Biochemist: The target is a TrfB transcriptional repressor protein domain-containing protein, with this sequence: MTAAEFEAVRPLLNISDDRIKAARLALVDGQTLAAVGYQFGWSRQAVGDAVNVVWKKLEDYHEAQRVTANAGALLPPGWEQVTLIAPSHLIAKFRSEIAQASPPPMQGKPRTRKTKEK

The starting antibody Fv, numbered sequentially along each chain, is: VH: EVQLVESGGGLVQPGGSLRLSCAASGFYLVISEINWVRQAPGKGLEWVGEIKTKYQGGTTHYAESVKGRFTISRDDSKNSLYLQMNSLKTEDTAVYYCARDDDYGDGDDDDDDGKQPWGQGTTVTVSS VL: DIVMTQTPLSLSVTPGQPASISCKSSQSVVDEYGFINLNWVLQKPGQSPQRLIYEGSNRDSGVPDRFSGSGSGTDFTLKISRVEAEDVGVYYCMQSEELRTFGQGTKLEIK

Structural biologist: However plausible they look, the structures and binding effects here are computed, not measured.

Biochemist: With H: and L: marking the heavy and light chains, and target residues unprefixed, the first step is H:Y55V + H:D108E + L:D31L. Does it make the association less stable?

Structural biologist: H:Y55 rests against A26, L27 and V51, H:D108 forms a salt bridge with K56, and L:D31 grazes A34. Yes, predicted association is far less stable. No reliable pose emerges, though valine may be too short to cover that hydrophobic patch.

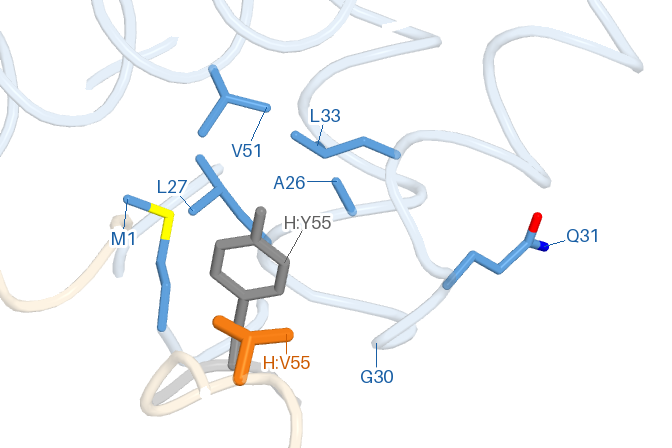
H:Y55V near A26, L27 and V51, with the old side chain gray, the new one orange and target residues blue. Only one of the repeated predictions is pictured each time, with dashes for its possible hydrogen bonds; the text counts only contacts that most of the models share.

Biochemist: How does H:D103K + H:Y104K + H:G105E + H:D109L change the starting design's binding?

Structural biologist: In CDR-H3, H:D103 contacts Q45, H:Y104 meets L33 and G48, the H:G105 backbone hydrogen-bonds to D49 and N52, and H:D109 pairs with R19. The step severely erodes predicted binding. The pose is uncertain, but four charge changes in one contacting loop plausibly disrupt its fit.

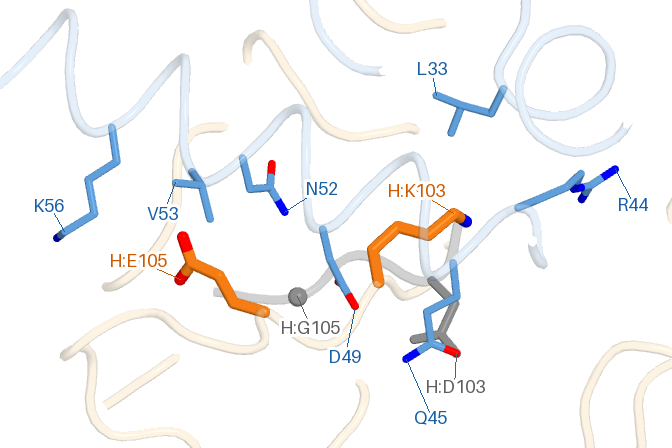
H:G105E + H:D103K with target residues including R44, Q45, D49 and N52.

Biochemist: Is H:I34V + H:K54F + H:D102S an upgrade or a downgrade?

Structural biologist: H:I34 and H:K54 have no stable target contact, and H:D102 only brushes L33. It is a predicted upgrade and becomes the baseline. H:F54 now nestles against M1, L27 and W55, while H:V34 makes no steady contact and H:S102 grazes Q45. The new hydrophobic packing probably outweighs some lost CDR-H3 contacts, including the H:D108 bridge to K56, although no substitution is tested alone.

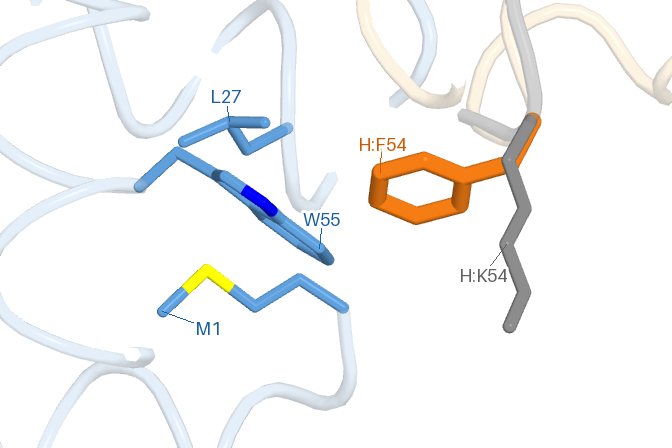
H:K54F beside M1, L27 and W55.

Biochemist: How does H:Y28I + H:F54M + H:D113Y stack up against that baseline?

Structural biologist: H:Y28 lies along W55, K56 and E59, H:F54 covers M1, L27 and W55, and H:D113 touches Q45 near the like-charged D49. The variant is predicted to fall behind. H:I28 loses E59 and H:M54 keeps only W55. Giving up both rings may cost more than H:Y113 gains by reaching G48 and N52.

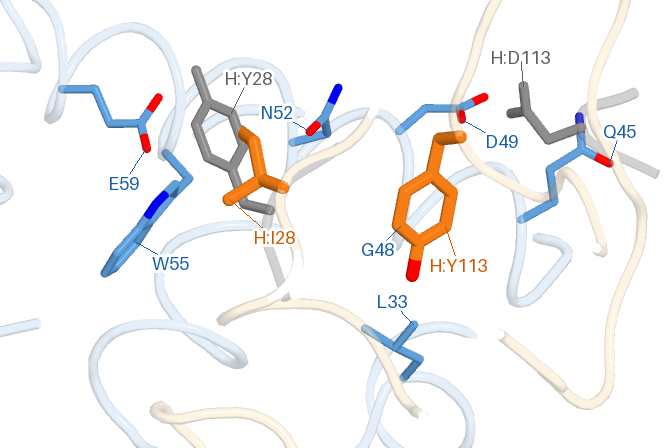
H:Y28I + H:D113Y with G48, N52, W55 and E59 among the target residues shown.

Biochemist: Is binding gained or reduced with H:I31V + H:Y55F + H:D103A?

Structural biologist: In this baseline, H:I31 sits on V51, N52 and W55, and H:Y55 on A26, L27 and G30, while H:D103 salt-bridges R44 and hydrogen-bonds to Q45. Predicted binding is greatly reduced. H:V31 loses N52, H:F55 trades G30 for L33 and V51, and H:A103 merely skims Q45 and D49. Thinner packing on the helix and the lost polar bonds could both contribute.

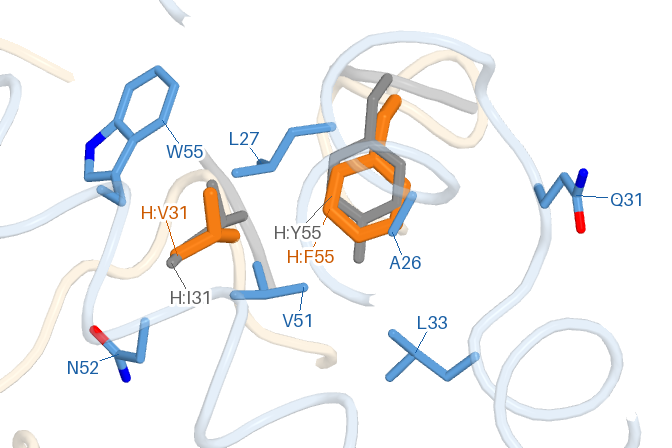
H:Y55F + H:I31V near A26, L27, V51, N52 and W55.

Biochemist: Does H:I31V + H:S102L + H:G107N + L:E55Y destabilize the association?

Structural biologist: H:I31 has those same helix contacts, H:S102 grazes Q45, H:G107 grazes D49 and N52, and L:E55 salt-bridges R44. Yes, the modelled association is much less stable. The new contacts cannot be trusted, but removing the acidic partner of R44 and shortening H:I31 are reasonable suspects.

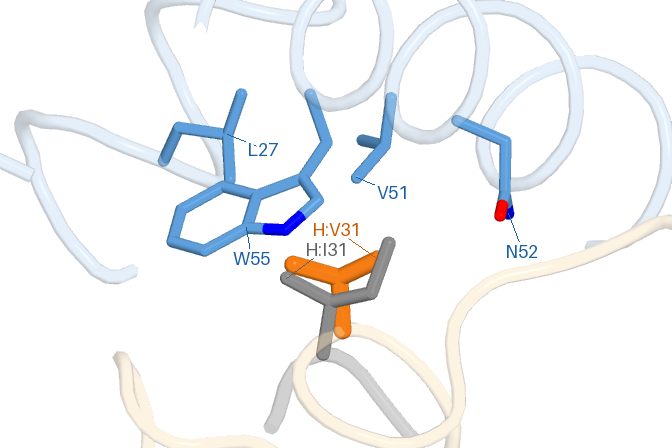
H:I31V with L27, V51, N52 and W55.

Biochemist: Briefly, what does H:I31E + H:Y55K + L:F35L do to binding?

Structural biologist: H:I31 and H:Y55 cover the largely nonpolar surface around V51, W55 and L27, and L:F35 leans on A34 and R44. The step sharply erodes computed binding. No dependable pose results; I suspect that burying two charges against this surface is costly, since each must shed water.

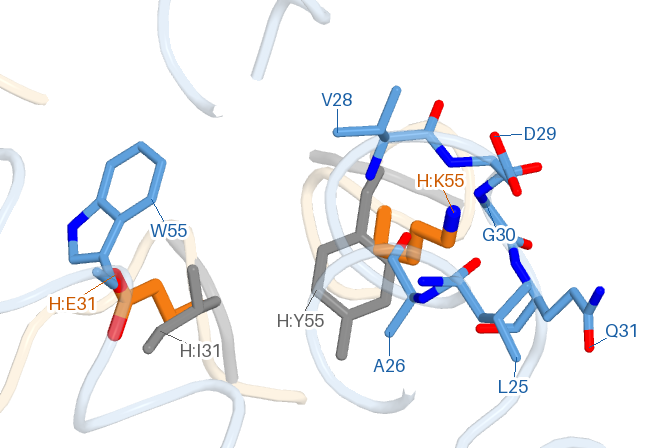
H:Y55K + H:I31E, superimposed on the baseline's pose, near A26, G30, Q31 and W55.

Biochemist: Would H:D113Y + L:Y54S + L:E55W be an upgrade or a downgrade?

Structural biologist: H:D113 contacts Q45, the framework residue L:Y54 just reaches it, and L:E55 pairs with R44. The prediction is a large downgrade. L:W55 still lies against R44 but cannot form a salt bridge, and H:Y113 and L:S54 only brush Q45. This suggests that R44 needs a countercharge more than a ring here.

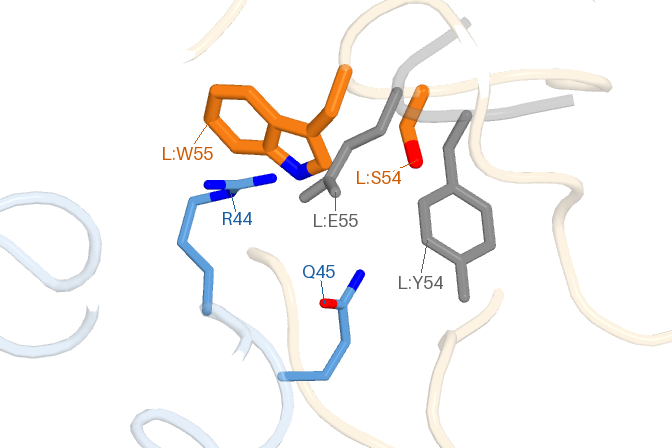
L:E55W + L:Y54S beside R44 and Q45.

Biochemist: Where does H:Y28H + H:D103L + H:D113I stand against the baseline?

Structural biologist: H:Y28 spans W55, K56 and E59, H:D103 bonds with R44 and Q45, and H:D113 touches Q45 close to D49. It comes out behind in predicted binding. H:H28 loses K56, and neither H:L103 nor H:I113 keeps a steady contact. Any relief from repulsion by D49 apparently fails to repay those losses.

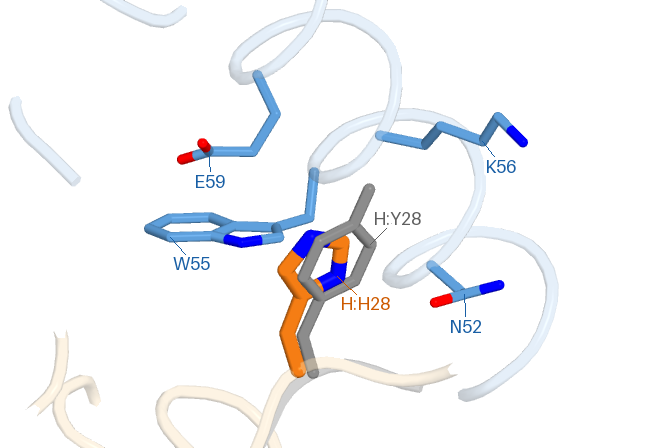
H:Y28H alongside N52, W55, K56 and E59.

Biochemist: Do we gain or lose binding with H:I31Q + H:Y104G + H:D113L?

Structural biologist: H:I31 meets V51, N52 and W55, H:Y104 meets L33, and H:D113 meets Q45. Expected binding drops steeply. The binder cannot be placed with confidence, but glutamine adds polarity at a mostly hydrophobic contact, while glycine removes a ring and may loosen CDR-H3.

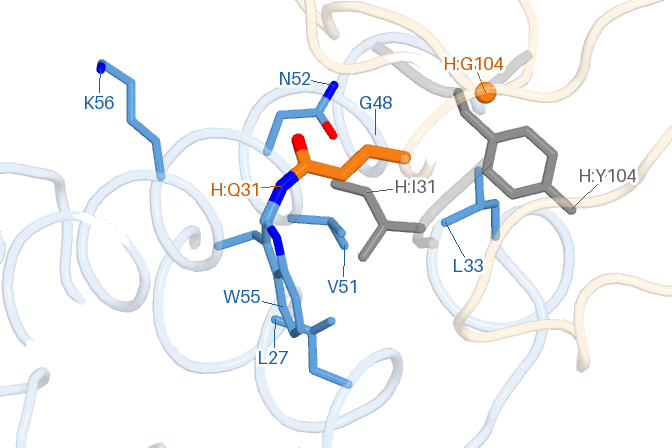
H:I31Q + H:Y104G with target residues including L33, V51, N52 and W55.

Biochemist: Is the association less stable with H:Y55W + H:S102Y + L:D60A + L:E98T?

Structural biologist: H:Y55 touches A26, L27 and G30, H:S102 skims Q45, and neither light-chain residue steadily contacts the target. No, predicted association becomes more stable, and all four substitutions enter the baseline. H:W55 keeps the old contacts, adds L33 and V51, and hydrogen-bonds to the Q31 backbone, while H:Y102 settles against Q45. The indole's broad face and NH donor seem well suited to this patch, though the other substitutions may share the credit.

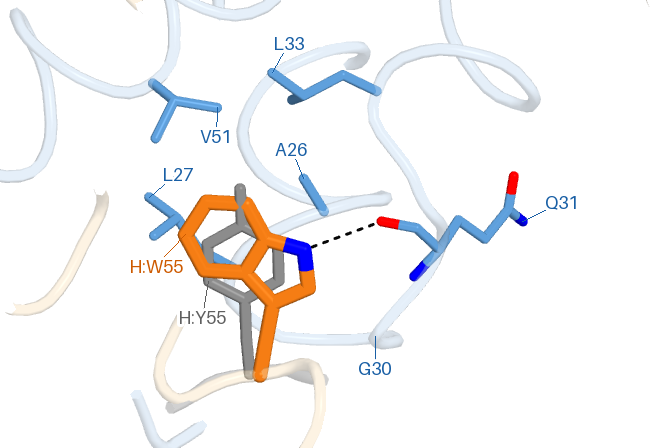
H:Y55W among A26, L27, G30, Q31, L33 and V51.

Biochemist: From there, how does H:W55P + H:Y102N + H:G107D alter binding?

Structural biologist: H:W55 and H:Y102 hold the contacts just described, and H:G107 lightly touches D49, N52 and V53. The step erodes modelled binding badly. H:P55 retains only L27, H:N102 and H:D107 make no stable contact, and neighboring H:F54 loses its packing. Proline may distort CDR-H2 as well as vacate the patch.

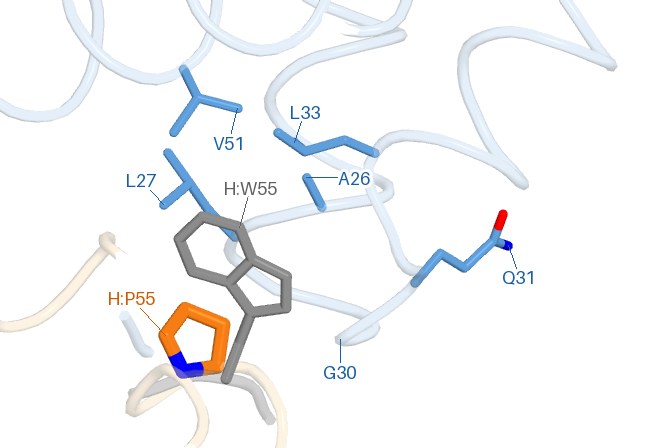
H:W55P with A26, L27, G30, Q31, L33 and V51.

Biochemist: Is H:Y28R + H:D103N + L:F35Y an upgrade or a downgrade?

Structural biologist: H:Y28 covers W55, K56 and E59, H:D103 by now only grazes Q45, and L:F35 contacts A34, G37 and R44. Neither; it is a predicted sideways move, so the baseline stays. H:R28 salt-bridges E59, H:N103 makes a backbone hydrogen bond to Q45, and L:Y35 bonds to the backbones of Y38 and W42. Lost packing, including on K56, G37 and N52, may cancel these gains.

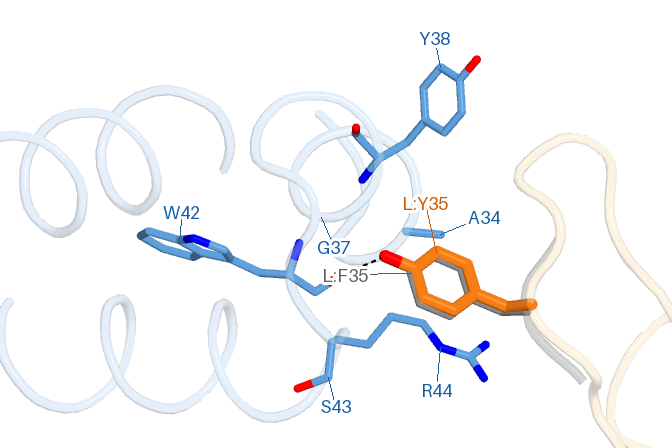
L:F35Y near A34, G37, Y38, W42 and R44.

Biochemist: How does H:G58S + H:R100V + H:D103A compare with the baseline?

Structural biologist: H:G58 and H:R100 lack steady target contacts, and H:D103 just brushes Q45. The variant is predicted to be ahead and is kept. H:S58 and H:V100 still make no steady contact, but backbone hydrogen bonds appear from H:A103 to Q45 and from H:D106 to R19, and H:Y104 reaches N52. CDR-H3 may settle differently, though the contacts don't reveal which substitution is responsible. Unlike its earlier appearance, H:D103A has no salt bridge to break here.

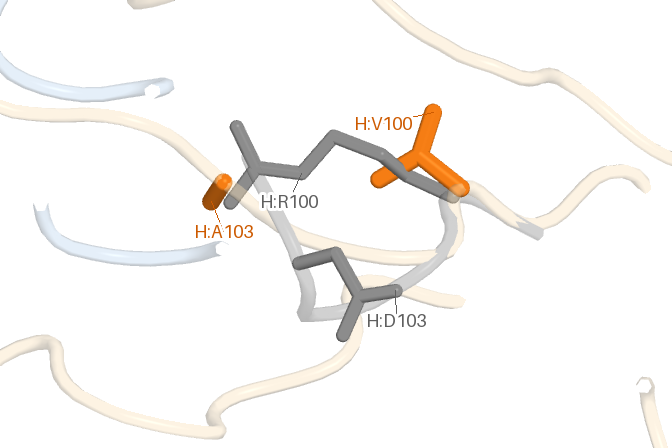
H:D103A + H:R100V, with the previous binder superimposed on the new pose and no target residue near enough to draw.

Biochemist: Which design is best overall?

Structural biologist: This last one, which is predicted to bind far better than the start. It carries H:I34V + H:K54F + H:Y55W + H:G58S + H:R100V + H:D102Y + H:D103A + L:D60A + L:E98T, giving: VH: EVQLVESGGGLVQPGGSLRLSCAASGFYLVISEVNWVRQAPGKGLEWVGEIKTFWQGSTTHYAESVKGRFTISRDDSKNSLYLQMNSLKTEDTAVYYCAVDYAYGDGDDDDDDGKQPWGQGTTVTVSS VL: DIVMTQTPLSLSVTPGQPASISCKSSQSVVDEYGFINLNWVLQKPGQSPQRLIYEGSNRASGVPDRFSGSGSGTDFTLKISRVEAEDVGVYYCMQSETLRTFGQGTKLEIK

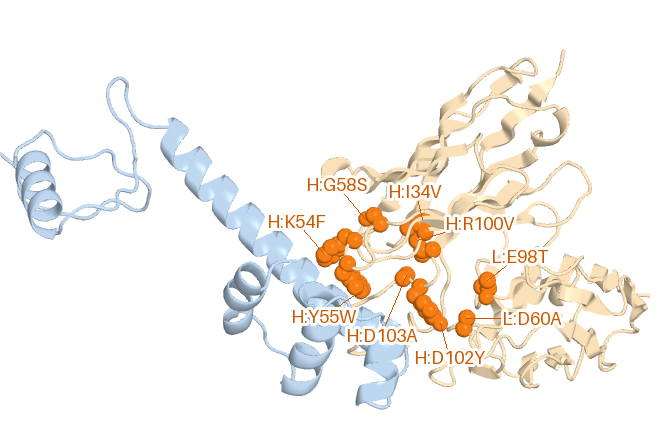
The final complex, with the target pale blue, the binder pale orange and side chains that differ from the start as orange spheres.

Biochemist: So what does this target want from a binder?

Structural biologist: Substitutions always come in groups here, so individual preferences are inferred. The predictions favor large aromatics in CDR-H2: H:F54 against M1, L27 and W55, and H:W55 across A26, L27, L33 and V51, with its bond to the Q31 backbone. Along the helix bearing W55, they favor keeping H:Y28 and the hydrophobic H:V30 and H:I31, although a variant with H:R28 holds level.

Around R44, they favor an acid at L:E55 and the hydrogen bond from L:N37, with the rings of L:Y33 and L:F35 over A34. CDR-H3 contributes packing from H:Y102 and H:Y104, backbone hydrogen bonds to R19, Q45, D49 and N52, and a salt bridge from H:D106 to K56.

They disfavor variants that shrink H:I31 or make it polar, put a small or charged residue or proline in place of H:W55, strip the ring from H:Y104, or swap L:E55 for an aromatic. Even H:D113, despite lying near D49, is best left alone on this evidence, since every variant replacing it is predicted to bind more weakly.